User: How can a small helical binder cover a surface where leucines, isoleucines and valines lie among glutamates and arginines? That is the problem posed by this helical site on the bacterial protein Gll0863.

Target sequence: MHRPWSILAAGLWLAGLGAFASPGGSHSETPFLQAMEDMHRAMAALPAGGDTDRDFAGLMLLHHRGAIDMARAQLLHGKDPALRRLAQEIVIEQQAEIELMRLWLARQR

Starting minibinder: DDYIEWIARRFIEVYERLAEEADVGFNPESMRRAFRELIRLLVTDEEMAERGQAFVDDYLRRRQ

Modelled complex:
Amino acid sequence: MHRPWSILAAGLWLAGLGAFASPGGSHSETPFLQAMEDMHRAMAALPAGGDTDRDFAGLMLLHHRGAIDMARAQLLHGKDPALRRLAQEIVIEQQAEIELMRLWLARQR
Amino acid sequence: DDYIEWIARRFIEVYERLAEEADVGFNPESMRRAFRELIRLLVTDEEMAERGQAFVDDYLRRRQ
Repeated sequence: MHRPWSILAAGLWLAGLGAFASPGGSHSETPFLQAMEDMHRAMAALPAGGDTDRDFAGLMLLHHRGAIDMARAQLLHGKDPALRRLAQEIVIEQQAEIELMRLWLARQR
Repeated sequence: DDYIEWIARRFIEVYERLAEEADVGFNPESMRRAFRELIRLLVTDEEMAERGQAFVDDYLRRRQ
């Protein structure tokens, strides 16, 4: 991982490296940074209401989507068999957890 | 070597364990929906995705 700082990030982006003249968005050098940025933005927009159970389910659901995005990046770009197997398990497990949190949230109306 | 069946079996195992631990009750529609979302994340081949969904749907019918 050699890079200047910098500025760079990638994911599935690739609009033109941009070339420095690429003002349209984040230039994450890795899809992991893009997944983290997206996750943090979503979590910051979700107001915490002070109820621990509801805040846990809402925030953890968004956290899991970011973890799934990172695992998908590993499946798309990674080559190590053990890490690819782990990434598959992460997607499977956390998608199930997301659905159960959604179900719980729906019952709290 | 059926990758999609492995995914489906693994997902069913995980979902049922988590649903039991969370004491939310078995919800076939929830499992079916969550698997559909999982397949969109992992598989781009539509025939493979259909086979996986059919595997889960068939499991749910037998579980009844």

Advisor: It has to bury the nonpolar groups while leaving the charges with partners or access to water. In the starting model, the binder's first helix runs along target I92, A96 and L100, with its R10 and R17 forming salt bridges to target E89 and E93. After a loop, its second helix meets target E99, Q95 and V91. Every structure and every change in binding here is a prediction, not a measurement.

User: What does A34G do to the starting design?

Advisor: Predicted affinity is about the same. Binder A34, in the second helix, rests against target E99, while glycine only grazes Q95 and E99. The methyl group seems to contribute little, and the starting design remains the current lead.

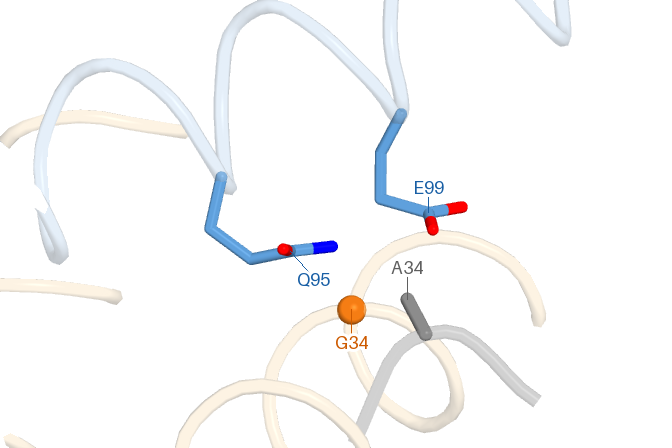
A34G near target Q95 and E99, with the old side chain in gray, the new in orange and target residues in blue. Only one of the repeated predictions is pictured each time, with dashes for its possible hydrogen bonds; only those that persist from model to model count as bonds in the text.

User: What about A22H/N27S/L41V?

Advisor: This design is predicted to bind better and becomes the current lead. In the binder's loop, H22 reaches target L100, which alanine did not, while S27 gives up a faint contact with target L103. In the second helix, V41 keeps leucine's contacts with target I68, R72 and V91, though the backbone hydrogen bond to R72 goes. Covering L100 with a ring may help, but no substitution can be credited individually.

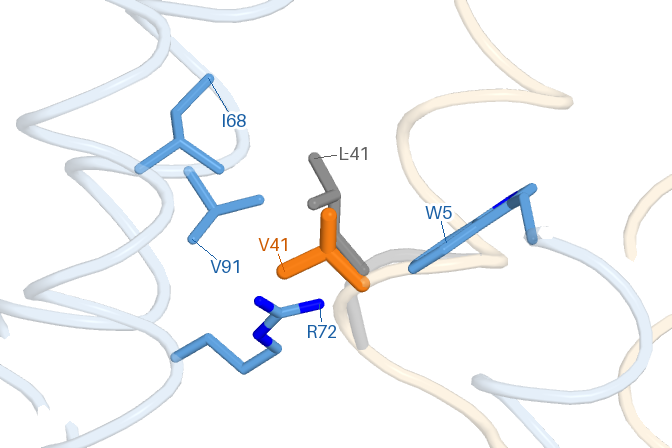
L41V beside target I68, R72 and V91, with the old binder laid onto the new pose.

User: And S30A on that lead?

Advisor: It ranks far worse. Binder S30, early in the second helix, lies against target E99 and L103, and so does alanine. Elsewhere, binder L18 loses target A96 and binder Y15 gains target L100. The hydroxyl may matter, but it has no steady hydrogen bond to the target in this lead, and the contacts do not explain so large a drop.

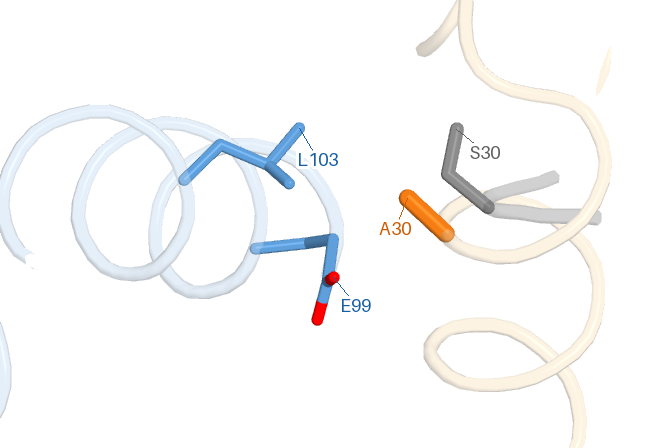
S30A with target E99 and L103.

User: How does R10F/F11S/L42W fare?

Advisor: Predicted affinity is far lower, and the model cannot place the binder reliably. In the lead, binder R10 pairs with target E89 and E93, binder F11 covers target I92 and A96, and binder L42 touches target V91. Losing the charge, shrinking the ring or crowding the second helix could each be responsible.

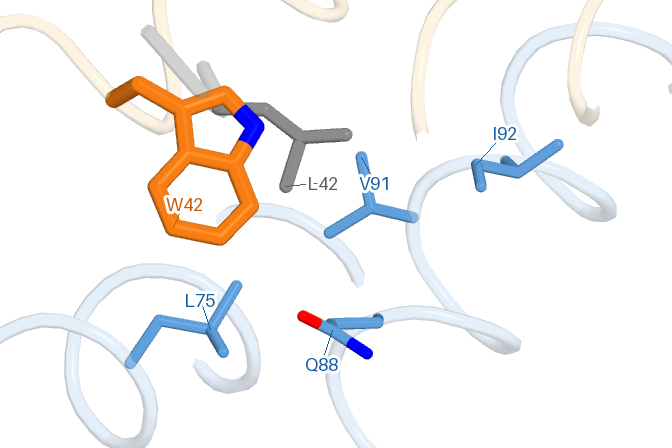
L42W with target L75, Q88, V91 and I92.

User: What happens with R10H/F11V/V24S?

Advisor: This design ranks far worse, also without a dependable pose. Histidine is shorter than arginine and mostly uncharged, a poor stand-in beside glutamates, and valine lacks phenylalanine's reach. Serine removes the nonpolar loop side chain that sits against target L100, L103 and W104. Their separate effects are unknown.

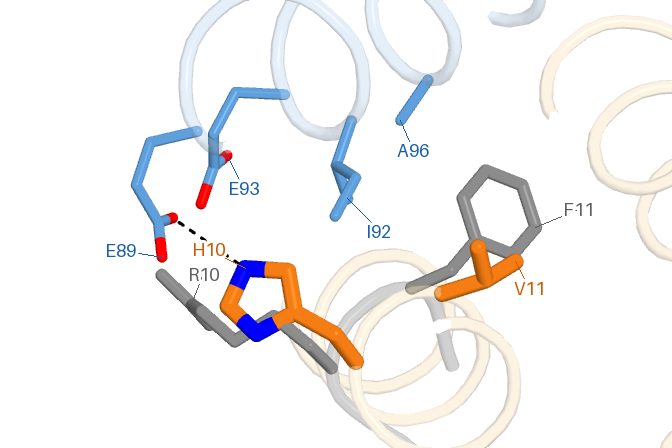
R10H/F11V with target E89, I92, E93 and A96.

User: What does Y3F do?

Advisor: The predicted effect is neutral. Near the start of the first helix, binder Y3 has no lasting target contact in this lead, and phenylalanine just brushes target Q88. The hydroxyl appears dispensable here, and the lead stays.

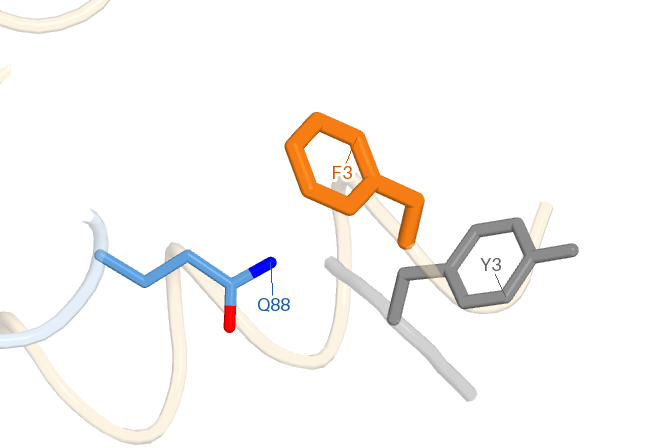
Y3F near target Q88.

User: And F11M/Y15N/V24Y?

Advisor: It is predicted to bind far worse. Binder M11 only skims target I92 and loses A96, while N15, like the tyrosine before it, makes only faint contact. In the loop, Y24 keeps target L100 and L103 but loses W104. Thinner nonpolar coverage is a plausible cause, though it cannot be assigned to one position.

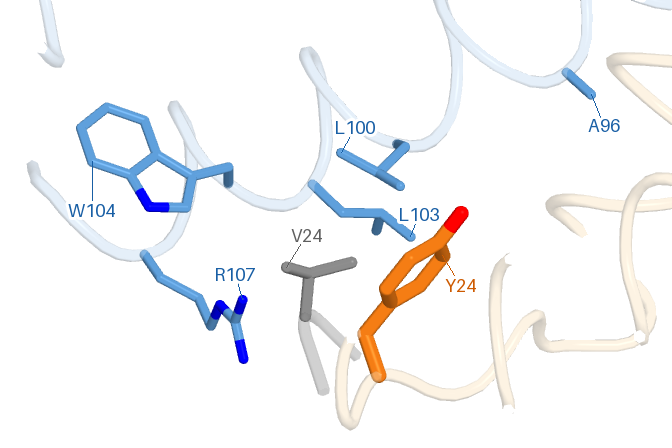
V24Y with target A96, L100, L103, W104 and R107.

User: How about R10D/E37R/R40K?

Advisor: The predicted effect is strongly negative, and no trustworthy pose emerges. Aspartate puts a negative charge where binder R10 paired with target E89 and E93, which probably causes repulsion. E37R also replaces a hydrogen-bond partner of target Q95, whereas binder R40 has no stable target contact to lose.

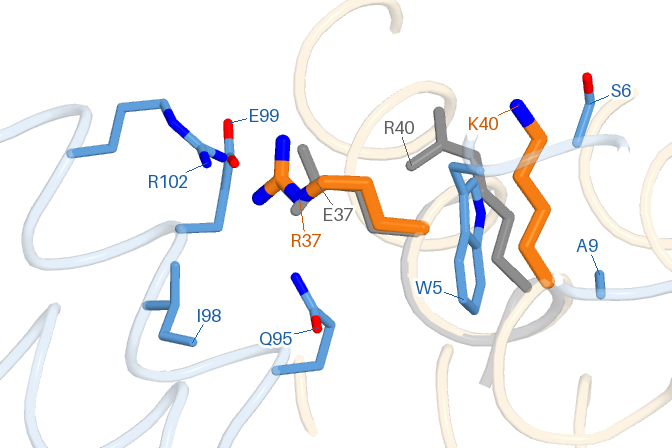
E37R/R40K near target Q95, E99 and R102, with the variant laid onto the earlier design's pose.

User: What comes of R10Y/S30H/V41Y?

Advisor: Predicted affinity is lower. Binder Y10 lies along target E89, I92 and E93 and hydrogen-bonds to E93, but cannot form salt bridges. H30 keeps target L103 and loses E99, while Y41 meets the same target residues as valine. The lost charge pairing may contribute, as in the other designs that replace R10, but none isolates it.

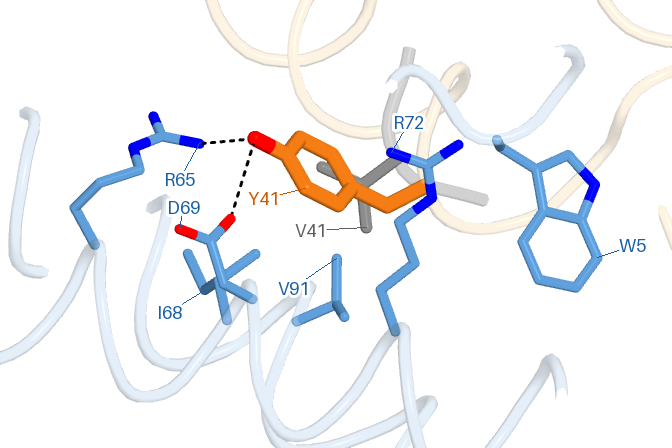
V41Y with target residues including I68, R72 and V91.

User: What about V24E alone?

Advisor: It ranks worse. Glutamate gains a salt bridge with target R107 but abandons valine's contacts with target L100, L103 and W104. An ion pair, which must compete with water, apparently does not repay uncovering that hydrophobic patch.

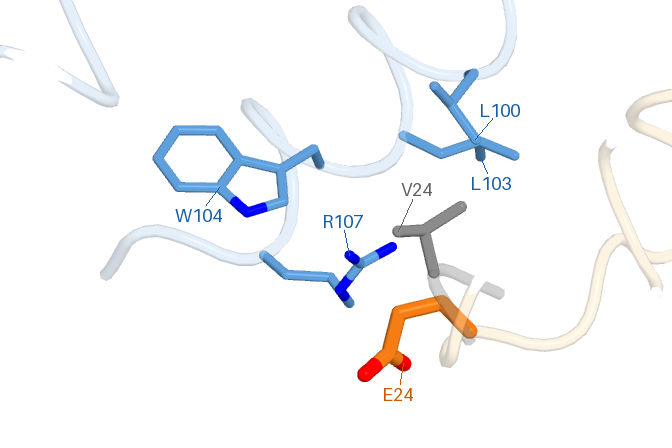
V24E with target L100, L103, W104 and R107.

User: And Y15F?

Advisor: The design is predicted to bind far worse. In the first helix, phenylalanine settles against target A96 and E99, which tyrosine only grazes. Binder S30 gains a hydrogen bond to target E99, and binder L18 loses target E97. These shifts do not account for the size of the loss.

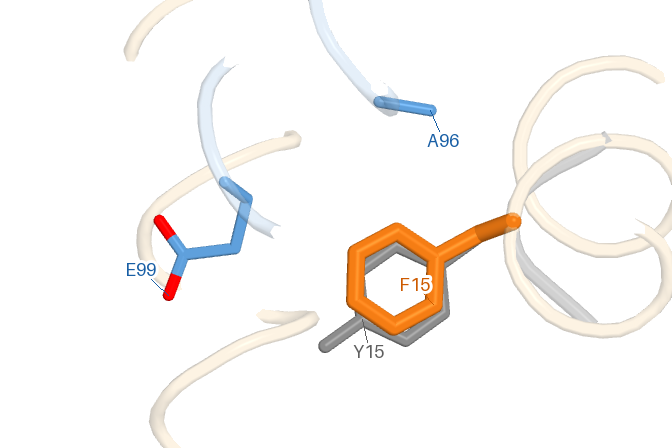
Y15F near target A96 and E99, with the old binder laid onto the new pose.

User: What does L38A do?

Advisor: Predicted affinity is higher, and this becomes the current lead. Binder L38, in the second helix, contacts target I92 and Q95, whereas alanine keeps only Q95. Binder Y3, W6 and L42 all gain contact with target Q88, although binder F11 loses target A96 and binder L18 loses target L100. The smaller side chain may let the helices settle more comfortably around Q88.

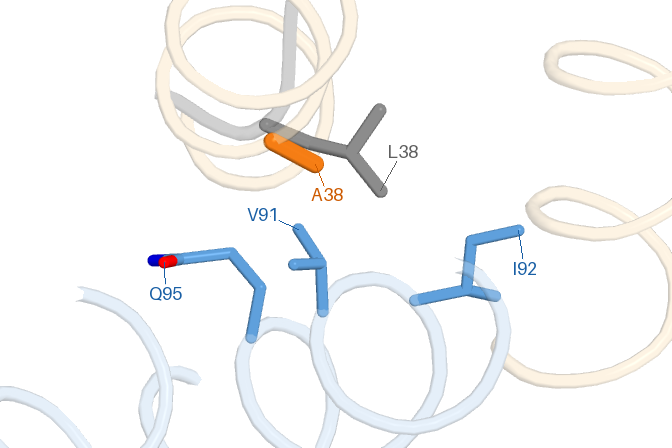
L38A with target V91, I92 and Q95.

User: What does Y15F do with A38 in place?

Advisor: It ranks about the same and is not carried forward. Binder Y15 has no regular target contact in this lead, while phenylalanine again meets target A96 and E99. The earlier penalty therefore seems to depend on the surrounding design, and does not show a general need for the hydroxyl.

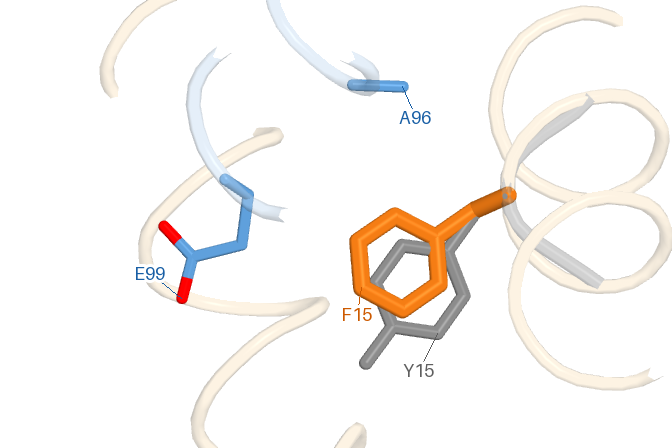
Y15F with target A96 and E99, the old binder laid onto the new pose.

User: How does Y3F/V24E/A34G compare?

Advisor: The predicted effect is negative. Binder F3 loses the hydrogen bond that tyrosine now makes to target Q88, and G34 loosens contact with target E99. Binder E24 again trades the hydrophobic patch for target R107, and binder D23 loses its backbone hydrogen bond to that arginine. V24E is the likeliest cause, since it ranks worse alone and the others are neutral, albeit in earlier leads.

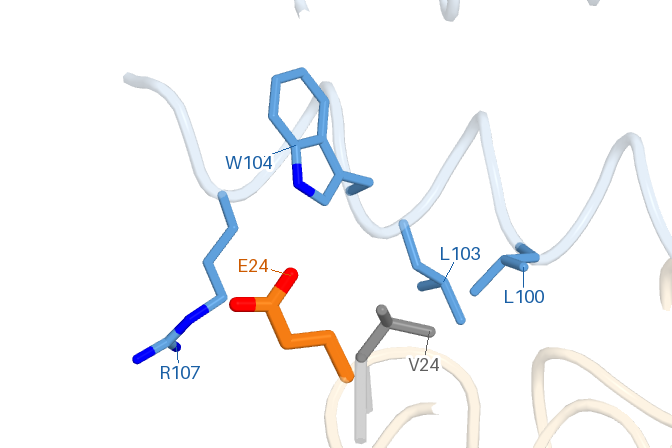
V24E beside target L100, L103, W104 and R107.

User: And Y3F alone on this lead?

Advisor: Predicted affinity is essentially unchanged. The ring still leans on target Q88 without the hydrogen bond, so that bond seems to be worth little. The lead keeps tyrosine.

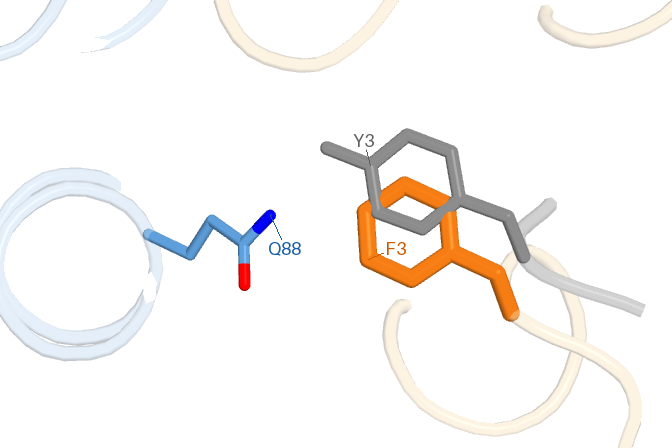
Y3F beside target Q88.

User: What about I4T?

Advisor: It is predicted to bind about as well, and the lead stays. Neither side chain at this first-helix position engages the target, which probably explains the tolerance.

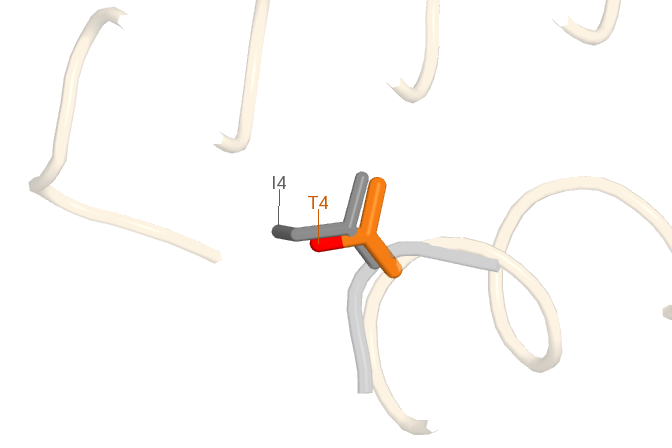
I4T, with no target residue close enough to be drawn.

User: What happens with G25K?

Advisor: It ranks worse. Binder G25, in the loop, lightly touches target L103 and R107, while lysine makes no consistent contact. Its neighbor D23 loses the backbone hydrogen bond to target R107, and V24 loses target W104. Glycine may permit a backbone shape that holds both in position.

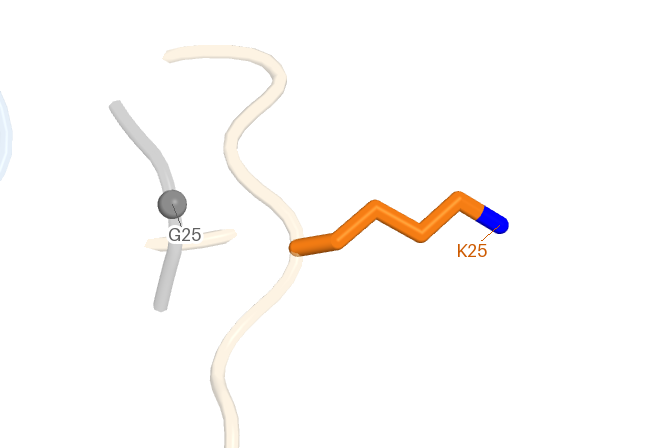
G25K, with the old binder laid onto the new pose and no target residue close enough to be drawn.

User: And F11L?

Advisor: Predicted affinity is far lower. Leucine still contacts target I92, but binder V14 loses I92, L18 loses target A96 and H22 loses target L100, while other contacts appear. The ring may set how the first helix sits, which would fit the large losses in the designs with serine, valine or methionine here.

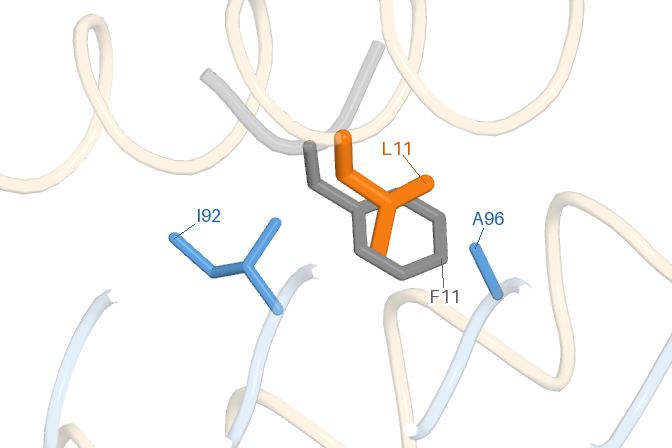
F11L with target I92 and A96.

User: Which design is best overall?

Advisor: The one carrying A22H/N27S/L38A/L41V. It is predicted to bind far better than the start, and its interface is modelled with confidence.

Final sequence: DDYIEWIARRFIEVYERLAEEHDVGFSPESMRRAFREAIRVLVTDEEMAERGQAFVDDYLRRRQ

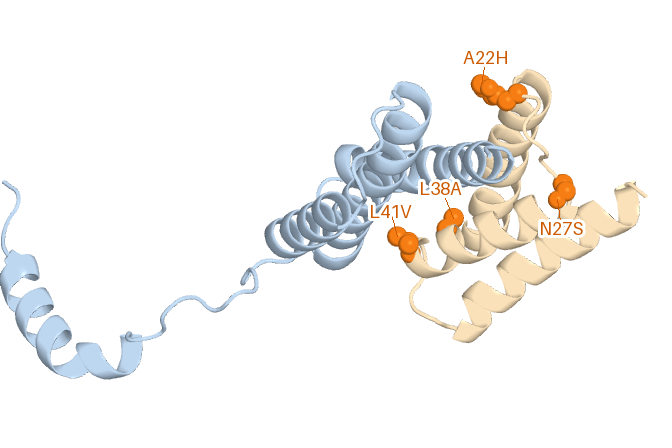
The final complex, with the target in pale blue, the binder in pale orange and side chains that differ from the start as orange spheres.

User: What does this target want from a binder?

Advisor: The predictions favor phenylalanine at binder position 11 against target I92, with positive side chains beside target E89 and E93, though R10 is never changed alone and R17 never at all. In the loop, they favor a compact hydrophobic residue at 24 against target L100, L103 and W104, followed by glycine. In the second helix, they favor serine at 30 beside target E99 and alanine over leucine at 38 beside target Q95. H22, S27 and V41 are supported only as a group.

Binder positions 3, 4 and 34 tolerate the substitutions tried, while position 15 depends on context. The predictions argue against giving up the ring at 11, putting alanine at 30 or lysine at 25, and trading the loop's hydrophobic contact for a salt bridge.